# Interface edits in a minibinder against a BolA family regulator

The target, a BolA family transcriptional regulator from Alphaproteobacteria, presented a chemically mixed site. Arginines and histidines lay among leucines and other nonpolar residues, spread over helices, strands and loops. A binder had to cover the nonpolar surface while leaving the charged and polar groups with suitable partners or access to water.

Target sequence: MLKAQRIEEALKKVFQESSIDIVNDSEAHRGHAGYTDGETHFKVSIKSSKFSGMSRLQKHRCVHEALGPKLLSEIHALELQLTED

Starting minibinder, 94 residues: SKTLELLREILKENEVKILELEDNEDEVYIYARFKLKDPKKYGPEIIIIVDKVNKEVAVYVLKALLLAVSPAMREKALRVAKEIKERSLELLNQ

Structure prediction before any mutation:
Amino acid sequence: MLKAQRIEEALKKVFQESSIDIVNDSEAHRGHAGYTDGETHFKVSIKSSKFSGMSRLQKHRCVHEALGPKLLSEIHALELQLTED
Amino acid sequence: SKTLELLREILKENEVKILELEDNEDEVYIYARFKLKDPKKYGPEIIIIVDKVNKEVAVYVLKALLLAVSPAMREKALRVAKEIKERSLELLNQ
Repeated sequence: MLKAQRIEEALKKVFQESSIDIVNDSEAHRGHAGYTDGETHFKVSIKSSKFSGMSRLQKHRCVHEALGPKLLSEIHALELQLTED
Repeated sequence: SKTLELLREILKENEVKILELEDNEDEVYIYARFKLKDPKKYGPEIIIIVDKVNKEVAVYVLKALLLAVSPAMREKALRVAKEIKERSLELLNQ
């Protein structure tokens, strides 16, 4: 299963009825030391009412918890755009 | 803000390039990347969030450091992240 699909599945469990957009940005980092496949750099945008009342820190914490330590350890860069819907 | 001034100093001293920055009354947010000797190679990325309202700090170092960077860069990234968290929290609680 592609890493983007794994990310989407994990996020959908927590951010139901939300707008989730995942972009694999790994090609922009081609030539990087340790680059071994095309699935290491991701941009994730989430628009969700679940973010209501959350600070940026709380939103980031929520996303990191949803992804879990195993999936996070496989990502070299994770750029987040997290907005209240 | 005092928080941004502190963070800029630490990042500059450790050769960390700021990619995105937001500083307002509620928070400081920084997305940054460690510089490597080879400018064509991509260093670890660090995300710094200082929540001024709730007096919390989160610092994330993203990358599979064991496979992607030298042990020296890994040690530096972890040390810098710890310093940022500790000093930012200290400043928030003054």

All structures and outcomes were computed, and none was confirmed by experiment. Each design was made from, and compared with, the best one so far, called the working design.

## 1. N54R

N54R, placed in the starting design, was predicted to be highly unfavorable to binding. Binder Asn54, in a loop, had only grazed target Ser55 and Gln58, yet the arginine variant could not be placed reliably on the target. Such light contacts did not explain the loss, although a long cationic side chain may have been unwelcome near the target's arginine-bearing helix.

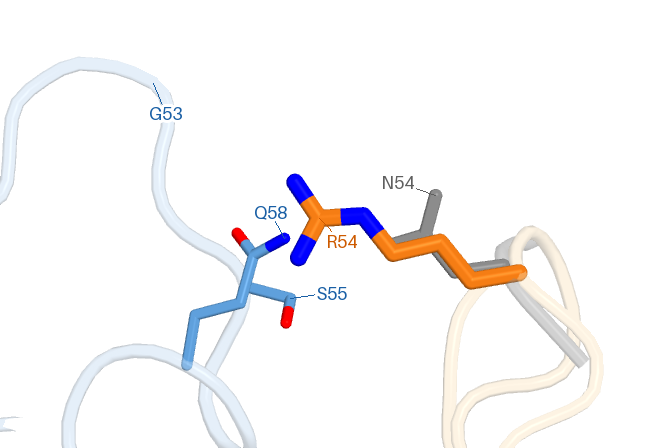
N54R near target Gly53, Ser55 and Gln58, with the variant laid onto the earlier pose, the old side chain gray, the new one orange and target residues blue. Only one of the repeated predictions is pictured each time, with dashes for its possible hydrogen bonds; a bond that most other predictions lack is treated as absent in the text.

## 2. Y60N

Against the target, Y60N made for a much worse predicted binder. Binder Tyr60, on strand 4, had rested against target His64, and with asparagine no dependable binding mode emerged. The small amide probably could not replace the broad face of an aromatic ring.

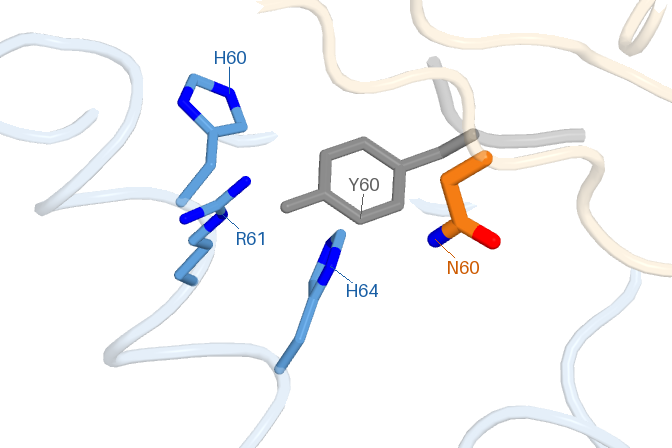
Y60N beside target His60, Arg61 and His64.

## 3. I49W

The modelled affinity of the I49W variant was far lower than that of the working design. Binder Ile49, on strand 3, had nestled among target Arg56, Leu57 and His60. With tryptophan the binder's position became uncertain, suggesting that the indole was too bulky for this space.

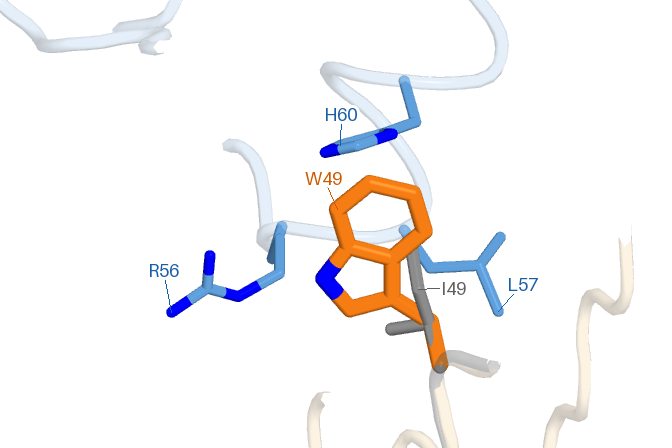
I49W laid onto the earlier pose, with target Arg56, Leu57 and His60.

## 4. Y29F and I49A

Following Y29F and I49A, the computed complex was much less stable and had no well-defined arrangement. Binder Tyr29, on strand 2, had lain against target Arg56, which binder Ile49 also contacted. Phenylalanine kept the ring, whereas alanine removed most of a nonpolar side chain. I49A was therefore the likelier cause, though neither edit was tested alone.

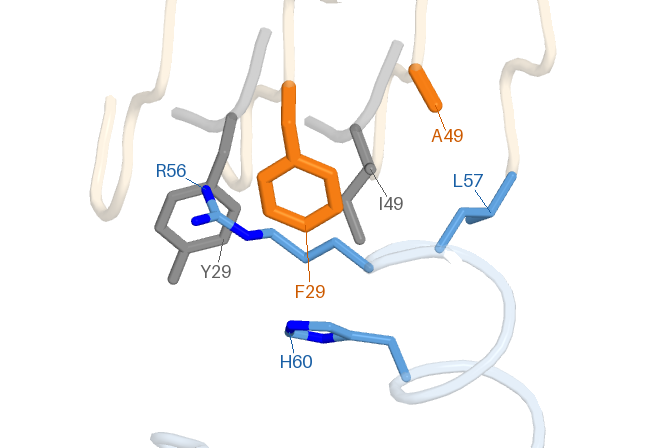
Y29F and I49A with target Arg56, Leu57 and His60.

## 5. Y60F

The predicted affinity of the Y60F variant came out about even with the working design, and tyrosine was retained. Binder Phe60 kept the contact with target His64 and also reached target Leu57 and His60, while other binder contacts with target Leu57 and Leu78 lapsed. Together with Y60N, this suggested that the ring mattered and the hydroxyl was dispensable.

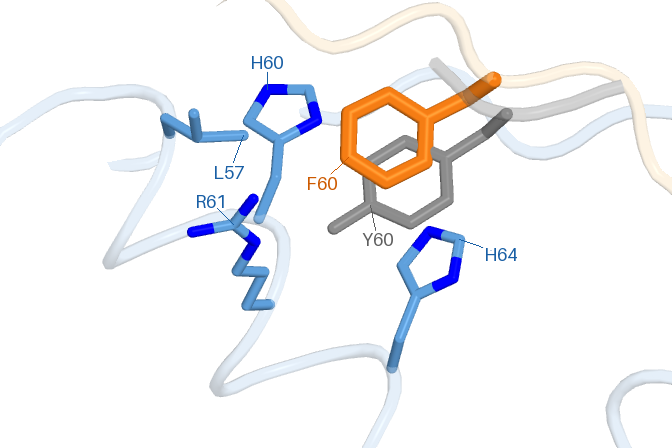
Y60F among target Leu57, His60, Arg61 and His64.

## 6. E27R and Y42R

For predicted binding, the combination of E27R and Y42R was severely detrimental. Binder Glu27, on strand 2, had formed a salt bridge with target Arg56. Binder Tyr42, in a loop, had hydrogen-bonded to target His29 and leaned on both it and His32. The variant could not be positioned with confidence. Charge repulsion from target Arg56 was a plausible cause, but this design did not separate the edits.

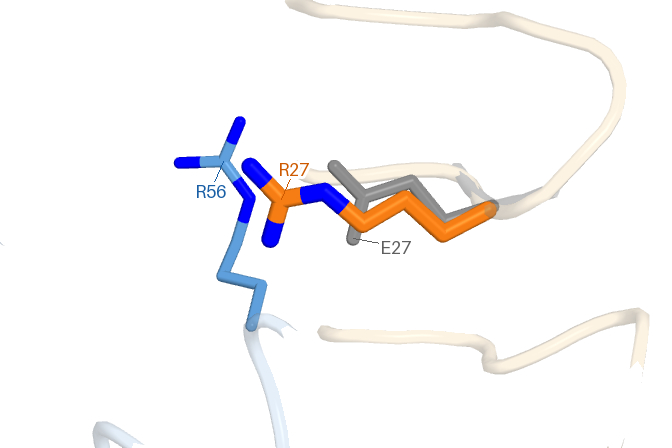
E27R laid onto the earlier pose, beside target Arg56.

## 7. L65G

L65G was predicted to be strongly favorable to binding, and the variant became the working design. Binder Leu65, in helix 2, had made no consistent target contact, whereas Gly65 brushed target Ile75 and His76. Binder Glu45 gained contact with target Ala77, and binder Asp51 lost contact with target Leu57. These small changes hardly accounted for the gain. Removing the side chain may have let the helix settle closer to the target loop.

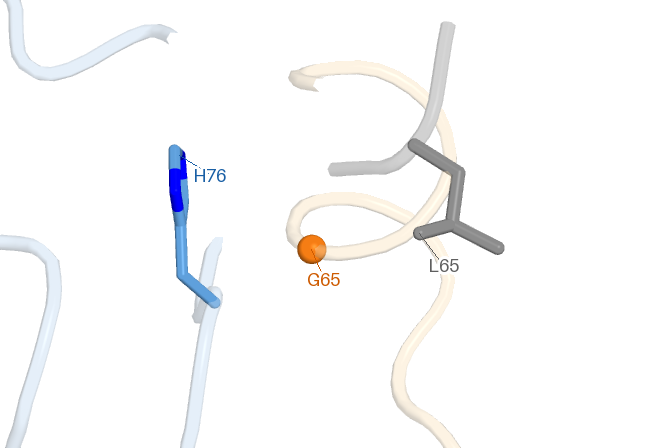
L65G near target His76, with the old binder laid onto the new pose.

## 8. E27D

E27D made for a better predicted binder and was carried forward with L65G. Binder Asp27 preserved the salt bridge to target Arg56 but no longer lay along that side chain. Elsewhere, binder Arg33 gained a hydrogen bond to target His29, and binder Asp51 again met target Leu57. The charge pair thus seemed to matter more than the packing, and the shorter acid may have held it with less loss of flexibility.

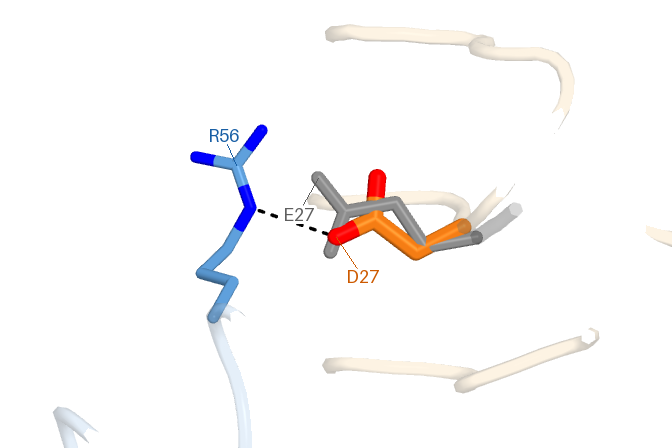
E27D beside target Arg56.

## 9. I49T and A68L

With I49T and A68L, the modelled affinity was far lower than that of the working design, and no reliable complex emerged. Threonine put a hydroxyl where binder Ile49 had met target Arg56, Leu57 and His60. Leucine added bulk in helix 2, where binder Ala68 had skimmed target His32, Ala33, Gly34 and His76. Lost nonpolar contact, crowding or both could have been responsible.

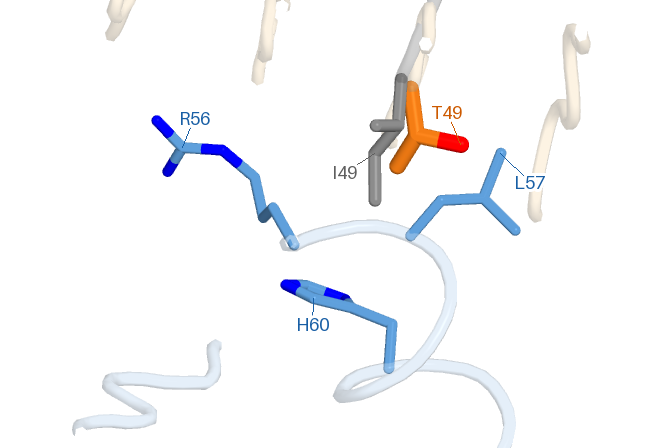
I49T laid onto the earlier pose, with target Arg56, Leu57 and His60.

## 10. Y60H

Following Y60H, the computed complex was much less stable. In the working design, binder Tyr60 touched target His60 and His64, but its histidine replacement reached only His64. The binder shifted, and its Arg33 lost the hydrogen bond to target His29. Since phenylalanine had been tolerated and asparagine had not, the position appeared to need a larger, less polar ring than imidazole.

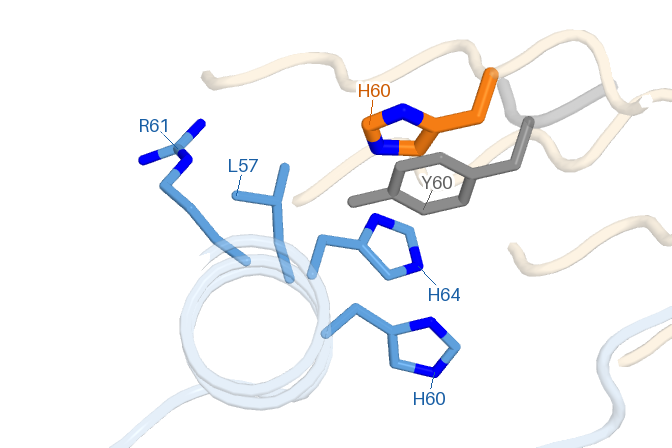
Y60H with target Leu57, His60, Arg61 and His64.

## 11. Y42L

The predicted affinity of the Y42L variant came out roughly level with the working design, so the edit was not kept. The loop residue's contact moved from target His29 to His32. Binder Glu45 exchanged its hydrogen bond to target His29 for one to the backbone of target Leu78, and binder contacts with target Leu57 and Ser73 lapsed. This position apparently did not require an aromatic ring.

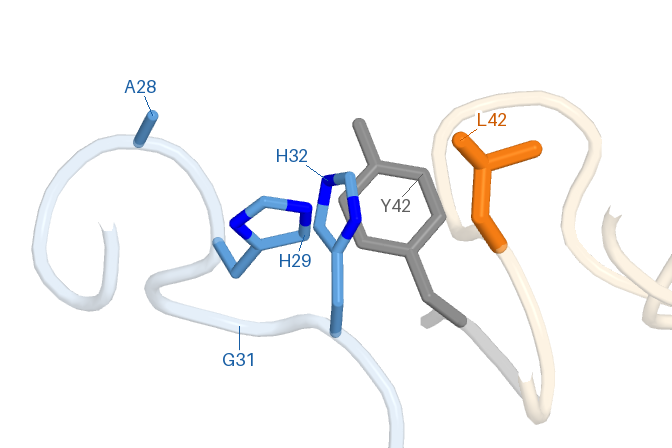
Y42L near target Ala28, His29, Gly31 and His32.

## 12. E45Y

For predicted binding, E45Y was essentially neutral and was not adopted. Binder Glu45, on strand 3, had hydrogen-bonded to target His29 and touched target Ala77. Tyrosine kept the Ala77 contact and met target His41 through both packing and a hydrogen bond. Gains and losses elsewhere may have cancelled: the backbone of binder Lys40 gained a hydrogen bond to target His32, for example, while binder Arg33 lost its bond to target His29.

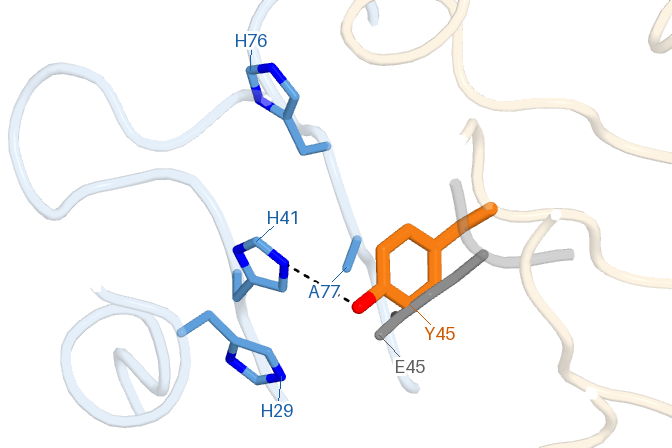
E45Y with target His29, His41, His76 and Ala77.

## 13. I49V

I49V, placed in the working design, was predicted to be very unfavorable to binding. Binder Val49 contacted target His64 instead of Arg56, Leu57 and His60, and the displaced binder lost contacts with target His29, Ala77 and Glu79. Valine is only one carbon smaller than isoleucine. Alongside the tryptophan result and the paired edits containing alanine or threonine, this implied that a close fit at Ile49 held the binder in register.

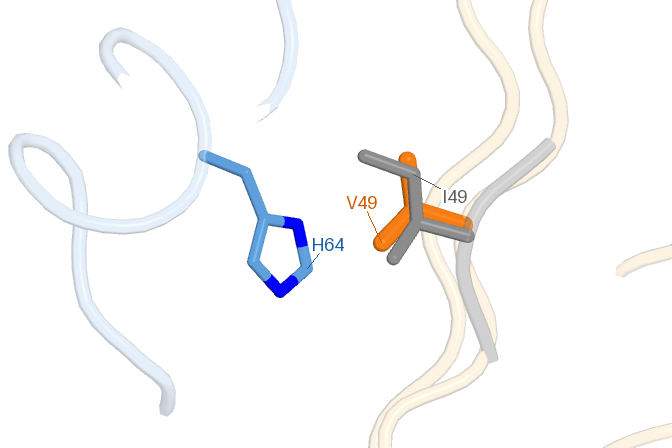
I49V near target His64, with the old binder laid onto the new pose.

## 14. K63L

K63L made for a binder of about unchanged predicted affinity, and lysine stayed. In binder helix 2, both side chains rested against target Ser73, suggesting that this contact did not depend on charge. Binder Arg33 lost its hydrogen bond to target His29, and binder Leu62 its contact with target Leu78, at no evident cost.

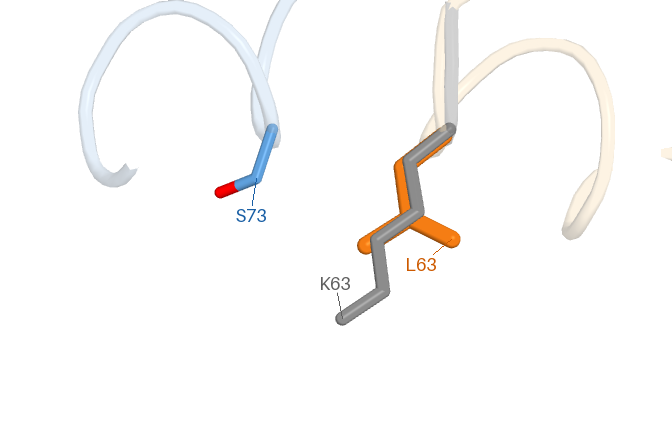
K63L beside target Ser73.

## 15. K41Y

The modelled affinity of the K41Y variant was lower than that of the working design. Binder Lys41, in a loop, had scarcely reached target Gly31, whereas tyrosine lay against it. The hydrogen bond from binder Arg33 to target His29 disappeared, but it had also done so in neutral designs, so the contacts left the decline unexplained.

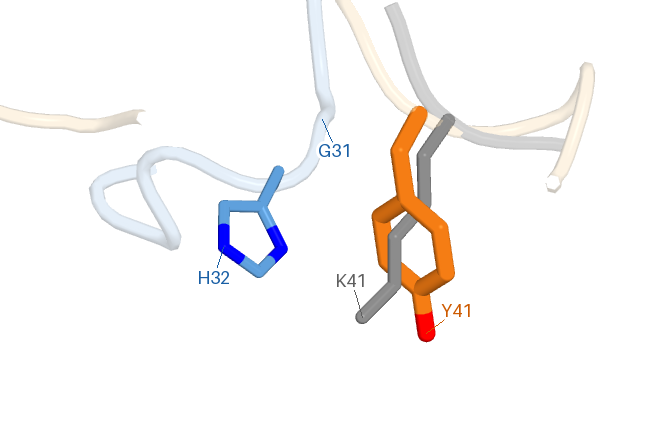
K41Y near target Gly31 and His32.

## 16. Y42R and I47T

Following Y42R and I47T, the computed complex was more stable, and both edits entered the working design. Where binder Tyr42 had touched target His29, Arg42 formed a salt bridge with target Asp25, hydrogen-bonded to its backbone and lay against target His41. Binder position 47, on strand 3, stayed in only marginal contact with target His60 and Leu78. Binder Tyr31 gained contact with target Leu78, while binder Arg33 and Glu45 lost their hydrogen bonds to target His29.

The new charge pair offered a plausible explanation, although neither edit was isolated. The result also pointed to E27R as the likelier liability in design 6, allowing for the different sequence background.

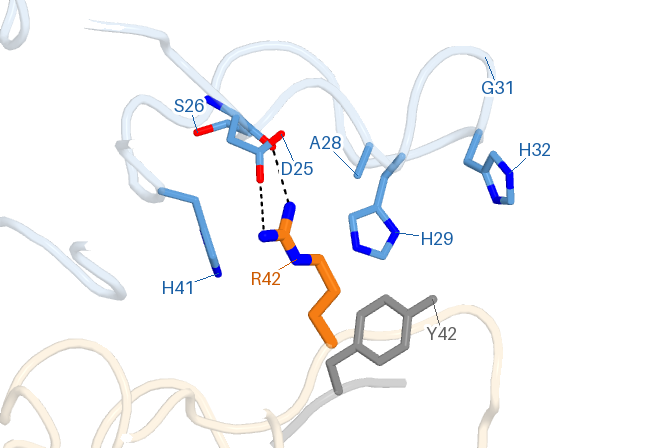
Y42R with target Asp25, His29, His32, His41 and their neighbors.

## 17. E45H and L62Q

The predicted affinity of the variant with E45H and L62Q came out about even, and neither edit was kept. Binder His45 touched target Ala77 as glutamate had. Binder Leu62, in a loop, had covered target Ile75, His76 and Ala77. Glutamine retained the His76 contact and hydrogen-bonded to the backbone of target Leu72 and Ile75, so polar bonds may have compensated for the lost nonpolar contact.

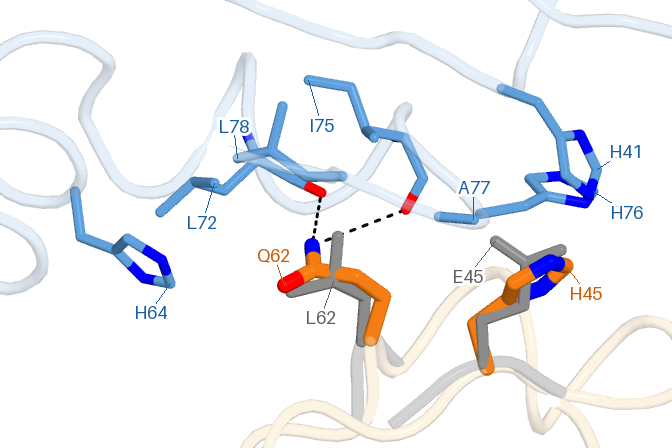
E45H and L62Q with target residues including Leu72, Ile75, His76 and Ala77.

## The final design and the preferences of the site

Design 16 was the best overall. It carried E27D, Y42R, I47T and L65G and was predicted to bind far better than the starting design, through a confidently modelled interface.

Final sequence: SKTLELLREILKENEVKILELEDNEDDVYIYARFKLKDPKKRGPEITIIVDKVNKEVAVYVLKAGLLAVSPAMREKALRVAKEIKERSLELLNQ

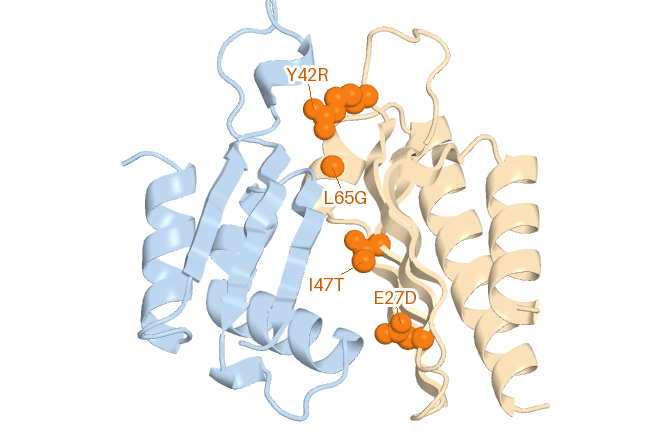
The whole final complex, with the target pale blue, the binder pale orange and the side chains that differ from the start shown as orange spheres.

The predictions favored a closely fitted nonpolar center against the target helix bearing Arg56, Leu57, His60 and His64. On the binder, this meant isoleucine at position 49 and tyrosine or phenylalanine at 60, accompanied by Tyr29 and Ala58. Complementary charges surrounded this center. Binder Glu22 and Asp27 paired with target Arg56, with aspartate preferred over glutamate at 27, and binder Glu56 paired with target Arg61. Binder Arg42, favored together with Thr47, paired with target Asp25. Near target Ile75 and His76, glycine was strongly preferred to leucine at binder position 65.

Binder positions 42, 45, 62 and 63 tolerated changes of chemistry. The predictions argued against resizing binder Ile49, placing asparagine or histidine at 60, or introducing arginine at 54 or tyrosine at 41. With less certainty, because that edit was never tested alone, they also disfavored a positive charge at binder position 27, opposite target Arg56.